# Reshaping an antibody interface against a DUF6455 protein

The starting design is an antibody Fv that sits against the helices of a DUF6455 domain-containing protein from Phyllobacteriaceae. VL covers a largely hydrophobic surface while VH meets basic side chains.

Target: MGYFKLLDRISNRADLMERMMRKLGVREAVTQMPDAPSVMRNATIRCVSCSHSKECASWLDAATAPAHAPGYCRNRELFEFVADA

Starting design: VH: QVQLVESGGGVVRPGRSLRLSCAASGFTFSRYDMNWVRQAPGKGLEWVAYISYDGSEKYYRDSVKGRFTISRDDSKNTLYLQMNSLRTEDTAVYYCARDNLNDNDGDDTDPGMGVWGLGTTVTVSS VL: DIVMTQSPLSLSVTPGEPASISCRSSQSSPNPYGIQLIDWYLQKPGHSPQLLIYLGAERASGVPDRFSGSGSGTEYTLKISRVEAEDVGVYYCMQKGPYSYTFGQGTKLEIK

Backbone model:
Amino acid sequence: MGYFKLLDRISNRADLMERMMRKLGVREAVTQMPDAPSVMRNATIRCVSCSHSKECASWLDAATAPAHAPGYCRNRELFEFVADA
Amino acid sequence: QVQLVESGGGVVRPGRSLRLSCAASGFTFSRYDMNWVRQAPGKGLEWVAYISYDGSEKYYRDSVKGRFTISRDDSKNTLYLQMNSLRTEDTAVYYCARDNLNDNDGDDTDPGMGVWGLGTTVTVSS
Amino acid sequence: DIVMTQSPLSLSVTPGEPASISCRSSQSSPNPYGIQLIDWYLQKPGHSPQLLIYLGAERASGVPDRFSGSGSGTEYTLKISRVEAEDVGVYYCMQKGPYSYTFGQGTKLEIK
């Protein structure tokens, strides 16, 4: 992948991750974790590598107050962890 | 089955030209950025050139600028490398490599050169 | 131009033991997200290169979890938690820049 194209993908996948955290109501909990900058960076990387971005975007458009991320979400374990806290 | 097959290598004298081809199959070629990477005998990998999926951007390593031209023909699913004014230091196996990300959609999600050909050998010798 | 320097250039490892390969960039790639634009490739003897790690840390499809990547700033590390016989070959780091890609000189991994 070209350098600028990769930066564009990173930006777009960061936006999907932000939408997911807001939809699940876990954004503030994630940003309050120890070493939150590293947690956020690693969560973003998982979204850059995700093969379900279209399915994720469609789910985000349709879901109403969901309790859980979709099963394919690579950040599911992170979101479950912070939701229990 | 995703495949890249290089051809057009050979033995030539310094100052001559060669044109390498890379035939792509098993994927939508026009959606992918492409690279040429070479490896001199007993040496490491060396990136040579890049072309964007739509052909609008082309980049070259400094040592080949002005001598080599990367191009693509999407109607033939083929990547090319025109090599002019060849030098002995251009002697290498030349690989074509598919960049695995075209857009945010579809099955190919791993940024990086995830599909490589078997290479074609270029020998520049006096 | 970026120079990528690998260390060590050759590594001999007893099967089952860990291995660590370092790569240093002459300058960091600017990135507002703190994400390293570093790939790692393996070239097994007689084969074309294969992608192992991208974005400094993510395993490519089909790569075993004994491979991991890490790093910060200008220094990057590939680790193999337990070396197996199939891991022999030459490992390359590569940094993506705006107008060029730069490989390290390679690290040859052998079984002791």

All structures and binding outcomes here are computed, and none has been checked by experiment. Numbering is sequential along each chain. Binder residues carry VH or VL, and unmarked residues are the target's. Each candidate adds swaps to the incumbent, the best design so far.

## VL p.Ala57Met and p.Pro98Leu

What do larger hydrophobic side chains do in CDR-L2 and CDR-L3?

Predicted affinity increases, and both swaps are kept. VL Met57 reaches Asn42 and Ile45, where alanine had no lasting contact, while VL Leu98 meets Tyr3 and Phe4 as proline did. The added packing may explain the gain, though neither swap is tested alone.

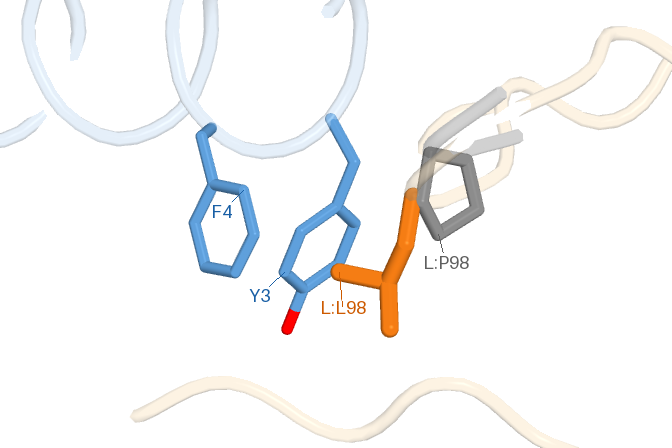
VL p.Pro98Leu beside Tyr3 and Phe4, with the old side chain gray, the new orange and the target blue. Each close-up shows one of several predicted models, with close polar atoms joined by dashes; the text counts only contacts that most of the models share.

## VH p.Asp103Tyr and p.Asp105Tyr

How do tyrosines compare with aspartates in CDR-H3?

Predicted affinity decreases. Both aspartates formed salt bridges with Arg13, and VH Asp105 also hydrogen-bonded to Ser53 and Lys54. Neither tyrosine settles on the target, suggesting that this basic patch prefers small acids.

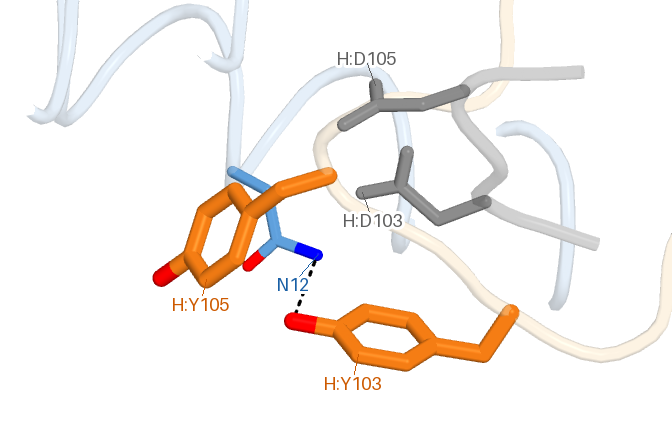
VH p.Asp103Tyr and p.Asp105Tyr with Asn12, the old binder overlaid on the new pose.

## VH p.Asp103Tyr; VL p.Tyr33Phe

What if CDR-H3 trades one acid and CDR-L1 a hydroxyl?

Predicted binding is reduced. VH Tyr103 still lies against Arg9 but cannot form the Arg13 salt bridge. VL Phe33 keeps its packing without the hydrogen bond to Ser11. Either loss could contribute.

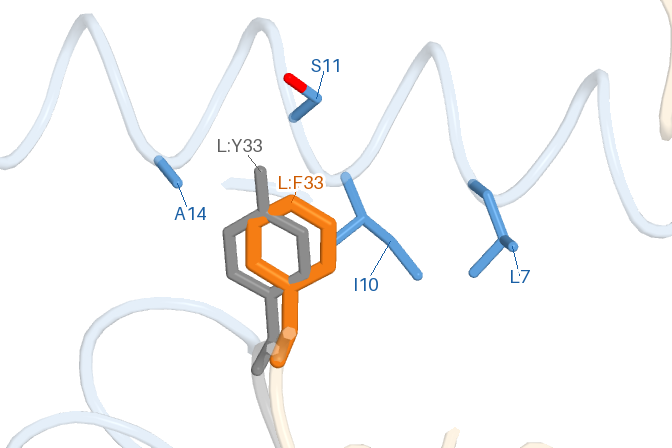
VL p.Tyr33Phe among Leu7, Ile10, Ser11 and Ala14.

## VH p.Leu101Asp and p.Thr109Pro; VL p.Glu58Met and p.Leu98Pro

What follows from relocating a charge and adding two prolines?

Predicted binding is essentially unchanged, so the incumbent stays. VH Asp101 loses packing on Lys5, VH Pro109 the hydrogen bond to Ser49, and VL Met58 the Arg74 salt bridge. A new bridge from VH Asp108 to Arg13 may compensate.

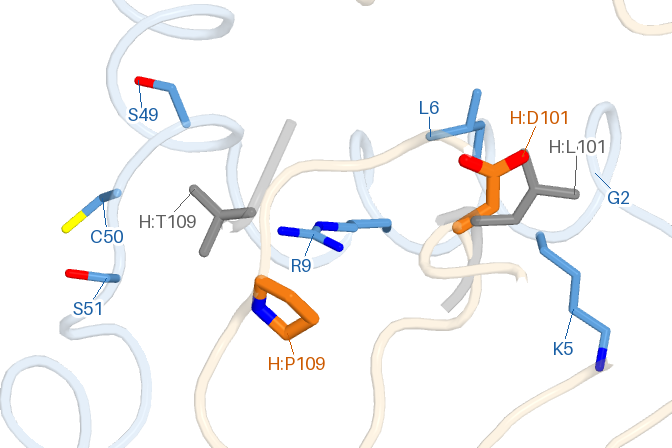
VH p.Leu101Asp and p.Thr109Pro near Lys5, Arg9 and Ser49.

## VH p.Leu101Asp and p.Asn102Asp; VL p.Glu58Met and p.Leu98Pro

How do adjacent aspartates fare with the same VL pair?

Predicted affinity is about level, and nothing is kept. VH Asp102 turns a hydrogen bond with Lys5 into a salt bridge, perhaps offsetting the one lost at Arg74.

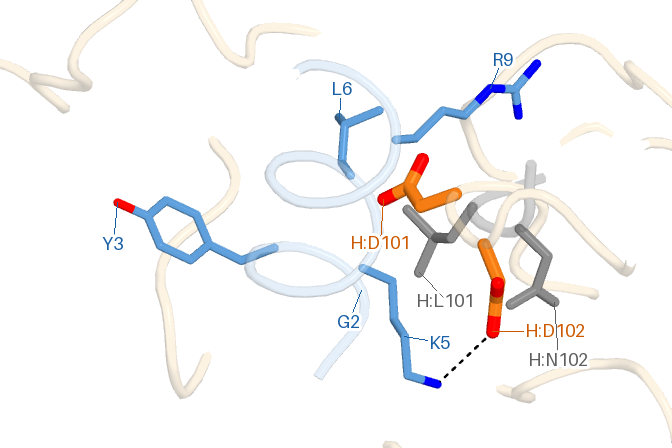
VH p.Leu101Asp and p.Asn102Asp near Gly2, Lys5 and Leu6.

## VH p.Asp105Leu; VL p.Tyr33Asn, p.Gly34His and p.Tyr99Ile

What happens when three loops change together?

Predicted affinity is lower. VH Leu105 touches only Lys54, giving up aspartate's polar network, a plausible cause. VL Asn33 keeps Ile10 but loses Ser11 and Ala14, and the other two positions remain peripheral.

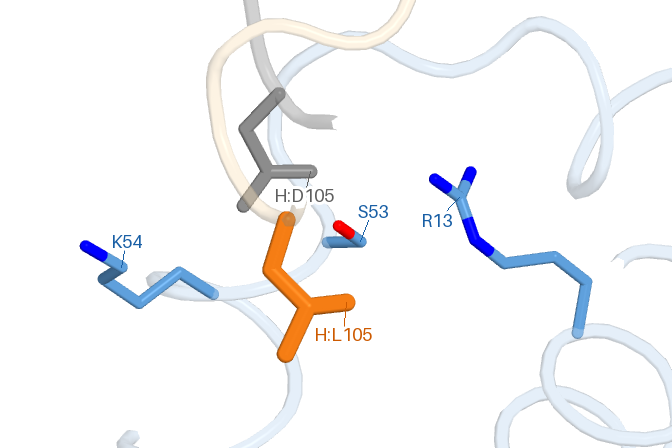
VH p.Asp105Leu with Arg13, Ser53 and Lys54, the old binder overlaid on the new pose.

## VH p.Glu57Asp, p.Asn100Ile and p.Pro111Ala; VL p.Tyr54Leu

Where does a mix of loop and framework swaps lead?

Predicted affinity decreases. VH Ile100 gains packing on Lys5, Leu6 and Arg9, but VH Ala111 only grazes Leu6 and Arg9, which proline covered, and framework VL Leu54 leaves Ser49. The lost packing may outweigh the new.

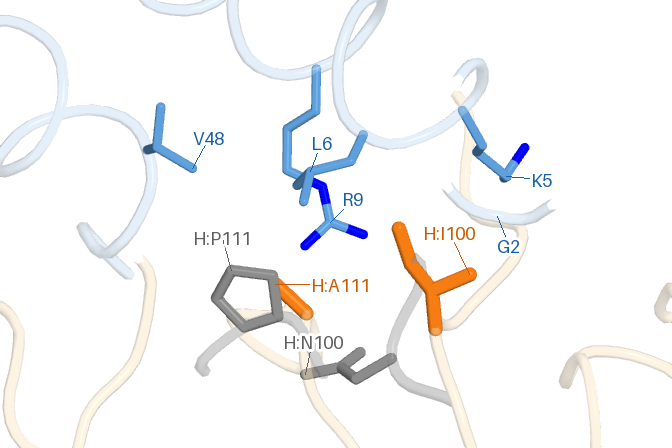
VH p.Asn100Ile and p.Pro111Ala near Lys5, Leu6 and Arg9.

## VH p.Glu57Gln and p.Thr109Leu; VL p.Gly34Glu and p.Met57Tyr

What does extra bulk on both chains bring?

Predicted affinity is far lower. VH Leu109 lacks the hydroxyl that bonded to the Ser49 backbone and also leaves Ser51. VL Tyr57 keeps Ile45 but loses Asn42. With four swaps, these modest changes do not pinpoint the cause of so large a drop.

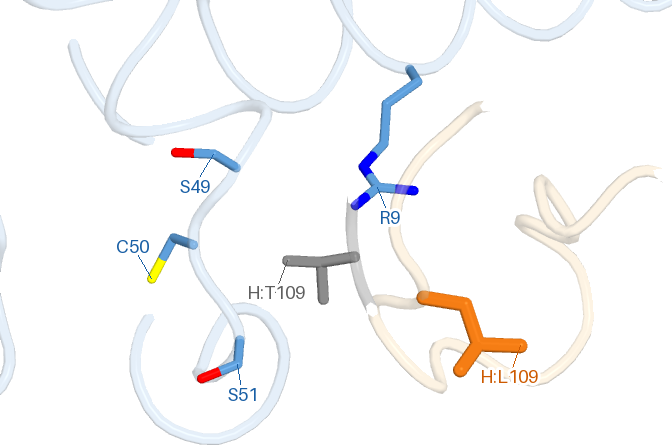
VH p.Thr109Leu beside Arg9, Ser49 and Ser51.

## VH p.Pro111Leu; VL p.Lys96Val

How does a branched hydrophobic residue in each CDR3 perform?

Predicted binding is roughly unchanged, leaving the incumbent in place. VH Leu111 meets Met1 instead of Leu6 and Arg9, and VL Val96 loosens contact with Leu6. A hydrogen bond from VL Glu58 to Ser49 may help balance this.

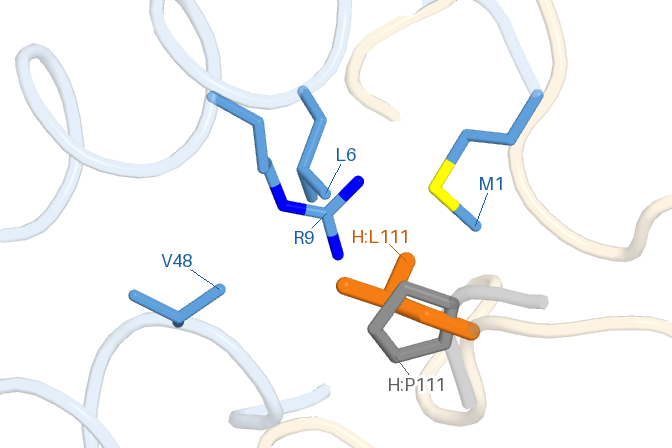
VH p.Pro111Leu with Met1, Leu6, Arg9 and Val48.

## VH p.Pro111Leu; VL p.Leu98Pro

And if that leucine accompanies a return to proline in CDR-L3?

Predicted binding is improved, making this candidate the incumbent. VH Leu111 now rests against Arg9 and hydrophobic Val48, VL Pro98 keeps Tyr3 and Phe4, and VH Asp103 gains a salt bridge to Lys5. The leucine's placement appears to depend on its companion swap.

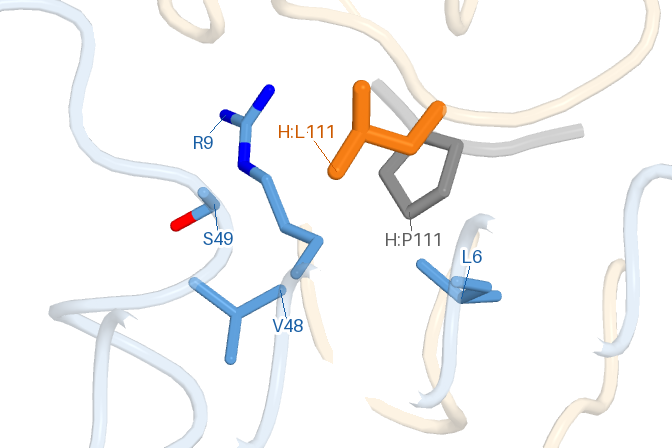
VH p.Pro111Leu with Leu6, Arg9, Val48 and Ser49.

## VH p.Tyr53Ser and p.Gly106Pro

What comes of trimming CDR-H2 and stiffening CDR-H3?

Predicted affinity stays about the same, and neither swap is kept. VH Ser53, like tyrosine, only brushes Lys5. VH Pro106 adds backbone hydrogen bonds to Arg9 and Arg13 and touches Lys54. The contacts do not explain why no gain follows.

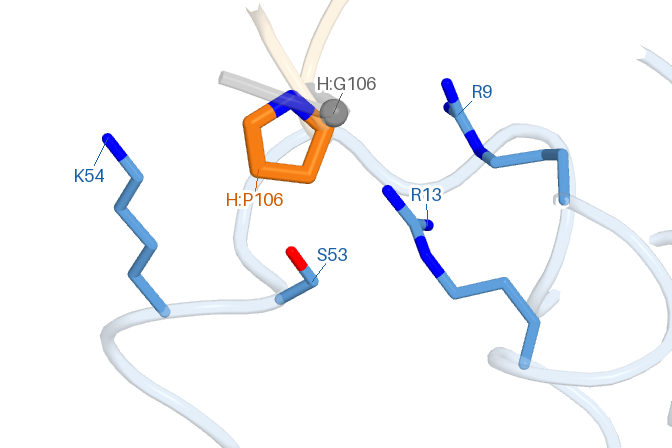
VH p.Gly106Pro near Arg9, Arg13 and Lys54.

## VL p.Pro30Arg and p.Tyr33Ser

What is the effect of replacing two rings in CDR-L1?

Predicted binding is effectively unchanged, and the incumbent stands. VL Arg30 gives up a faint contact with Tyr3, and VL Ser33 sheds packing on Ile10, Ser11 and Ala14. That aromatic contact therefore seems dispensable here.

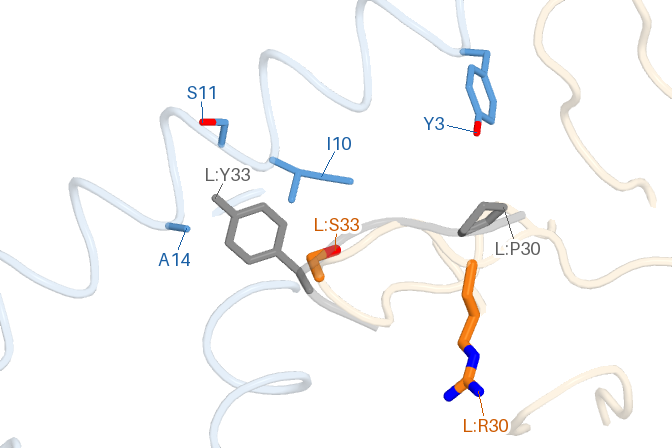
VL p.Pro30Arg and p.Tyr33Ser with Tyr3, Ile10, Ser11 and Ala14.

## VH p.Tyr53Ser and p.Asp108Ser; VL p.Ser29Phe and p.Ser100Gly

How do three smaller residues and a new ring compare?

Predicted affinity is higher, and all four carry forward. VL Phe29 packs against Tyr3, which serine hardly reached, and VH Ser108 adds a side-chain hydrogen bond to Arg9. These look the likelier contributors, since the other two positions have little contact, but none is isolated.

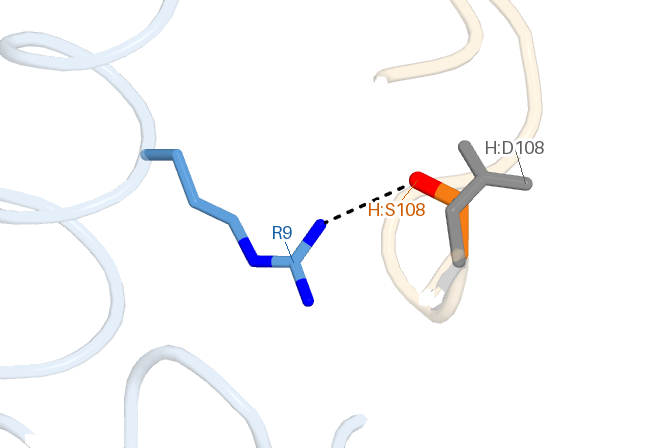
VH p.Asp108Ser beside Arg9.

## VL p.Glu58Tyr and p.Pro98Leu

What does tyrosine in CDR-L2 do alongside leucine in CDR-L3?

Predicted affinity decreases sharply. VL Tyr58 bonds to Arg41 and Asn42 instead of Ser49 and Arg74, VL Leu98 slips off Phe4, and CDR-H3 loses bonds to Arg13. Earlier candidates tolerated both this leucine and loss of the Arg74 bridge, so the ring may be shifting the whole pose.

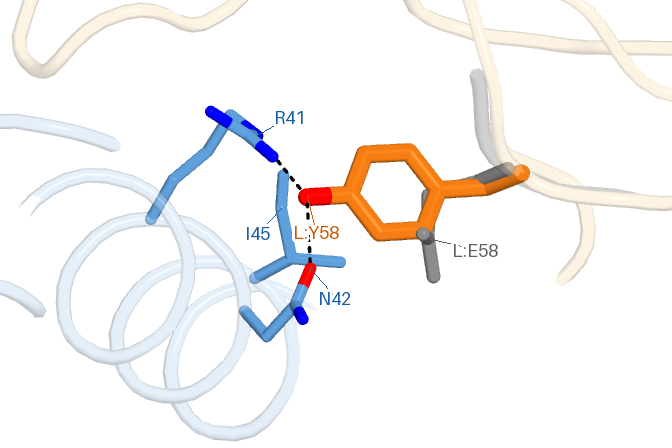
VL p.Glu58Tyr with Arg41, Asn42 and Ile45, the old binder overlaid on the new pose.

## VH p.Ser53Trp; VL p.Gly97Val

What do bigger residues in CDR-H2 and CDR-L3 bring?

Predicted binding is about unchanged, so neither is adopted. Like their predecessors, VH Trp53 merely skims Lys5 and VL Val97 skims Tyr3, suggesting that size matters little there.

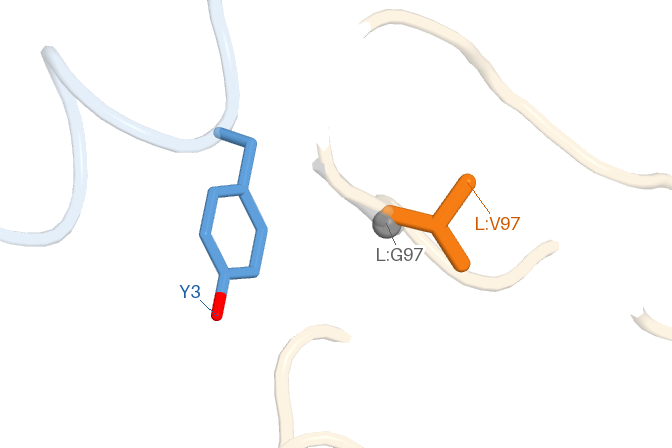
VL p.Gly97Val beside Tyr3.

## What this target wants

The best design is the thirteenth candidate: VH: QVQLVESGGGVVRPGRSLRLSCAASGFTFSRYDMNWVRQAPGKGLEWVAYISSDGSEKYYRDSVKGRFTISRDDSKNTLYLQMNSLRTEDTAVYYCARDNLNDNDGDSTDLGMGVWGLGTTVTVSS VL: DIVMTQSPLSLSVTPGEPASISCRSSQSFPNPYGIQLIDWYLQKPGHSPQLLIYLGMERASGVPDRFSGSGSGTEYTLKISRVEAEDVGVYYCMQKGPYGYTFGQGTKLEIK

Its predicted affinity is far higher than the start's, with a confidently modelled interface. It carries VH p.Tyr53Ser, p.Asp108Ser and p.Pro111Leu, and VL p.Ser29Phe, p.Ala57Met and p.Ser100Gly.

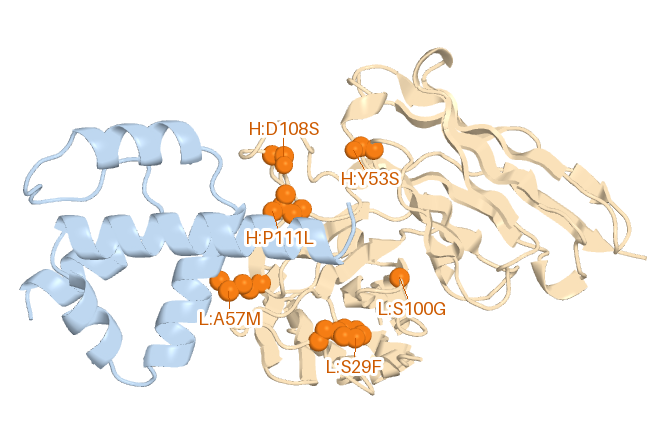
The final complex, target pale blue and binder pale orange, with side chains that differ from the start as orange spheres.

The predictions favor hydrophobic cover for the helices: VL Phe29, VL Leu37 and VL Pro98 around Tyr3, VL Ile35, VL Leu55 and VL Met57 around Ile45, and VH Leu111 on Val48.

For the basic residues, they favor compact acidic or polar partners. VH Asp33 and VH Asp103 pair with Lys5, VH Asp107 with Arg13, VH Ser108 with Arg9, and VL Glu58 with Arg74, although methionine is tolerated in that last position.

They disfavor candidates that replace VH Asp103 or VH Asp105 with bulky neutral residues, put tyrosine at VL 57 or VL 58, or shrink VH 111 and VL 54 together. Each of these cautions rests on swaps made in combination.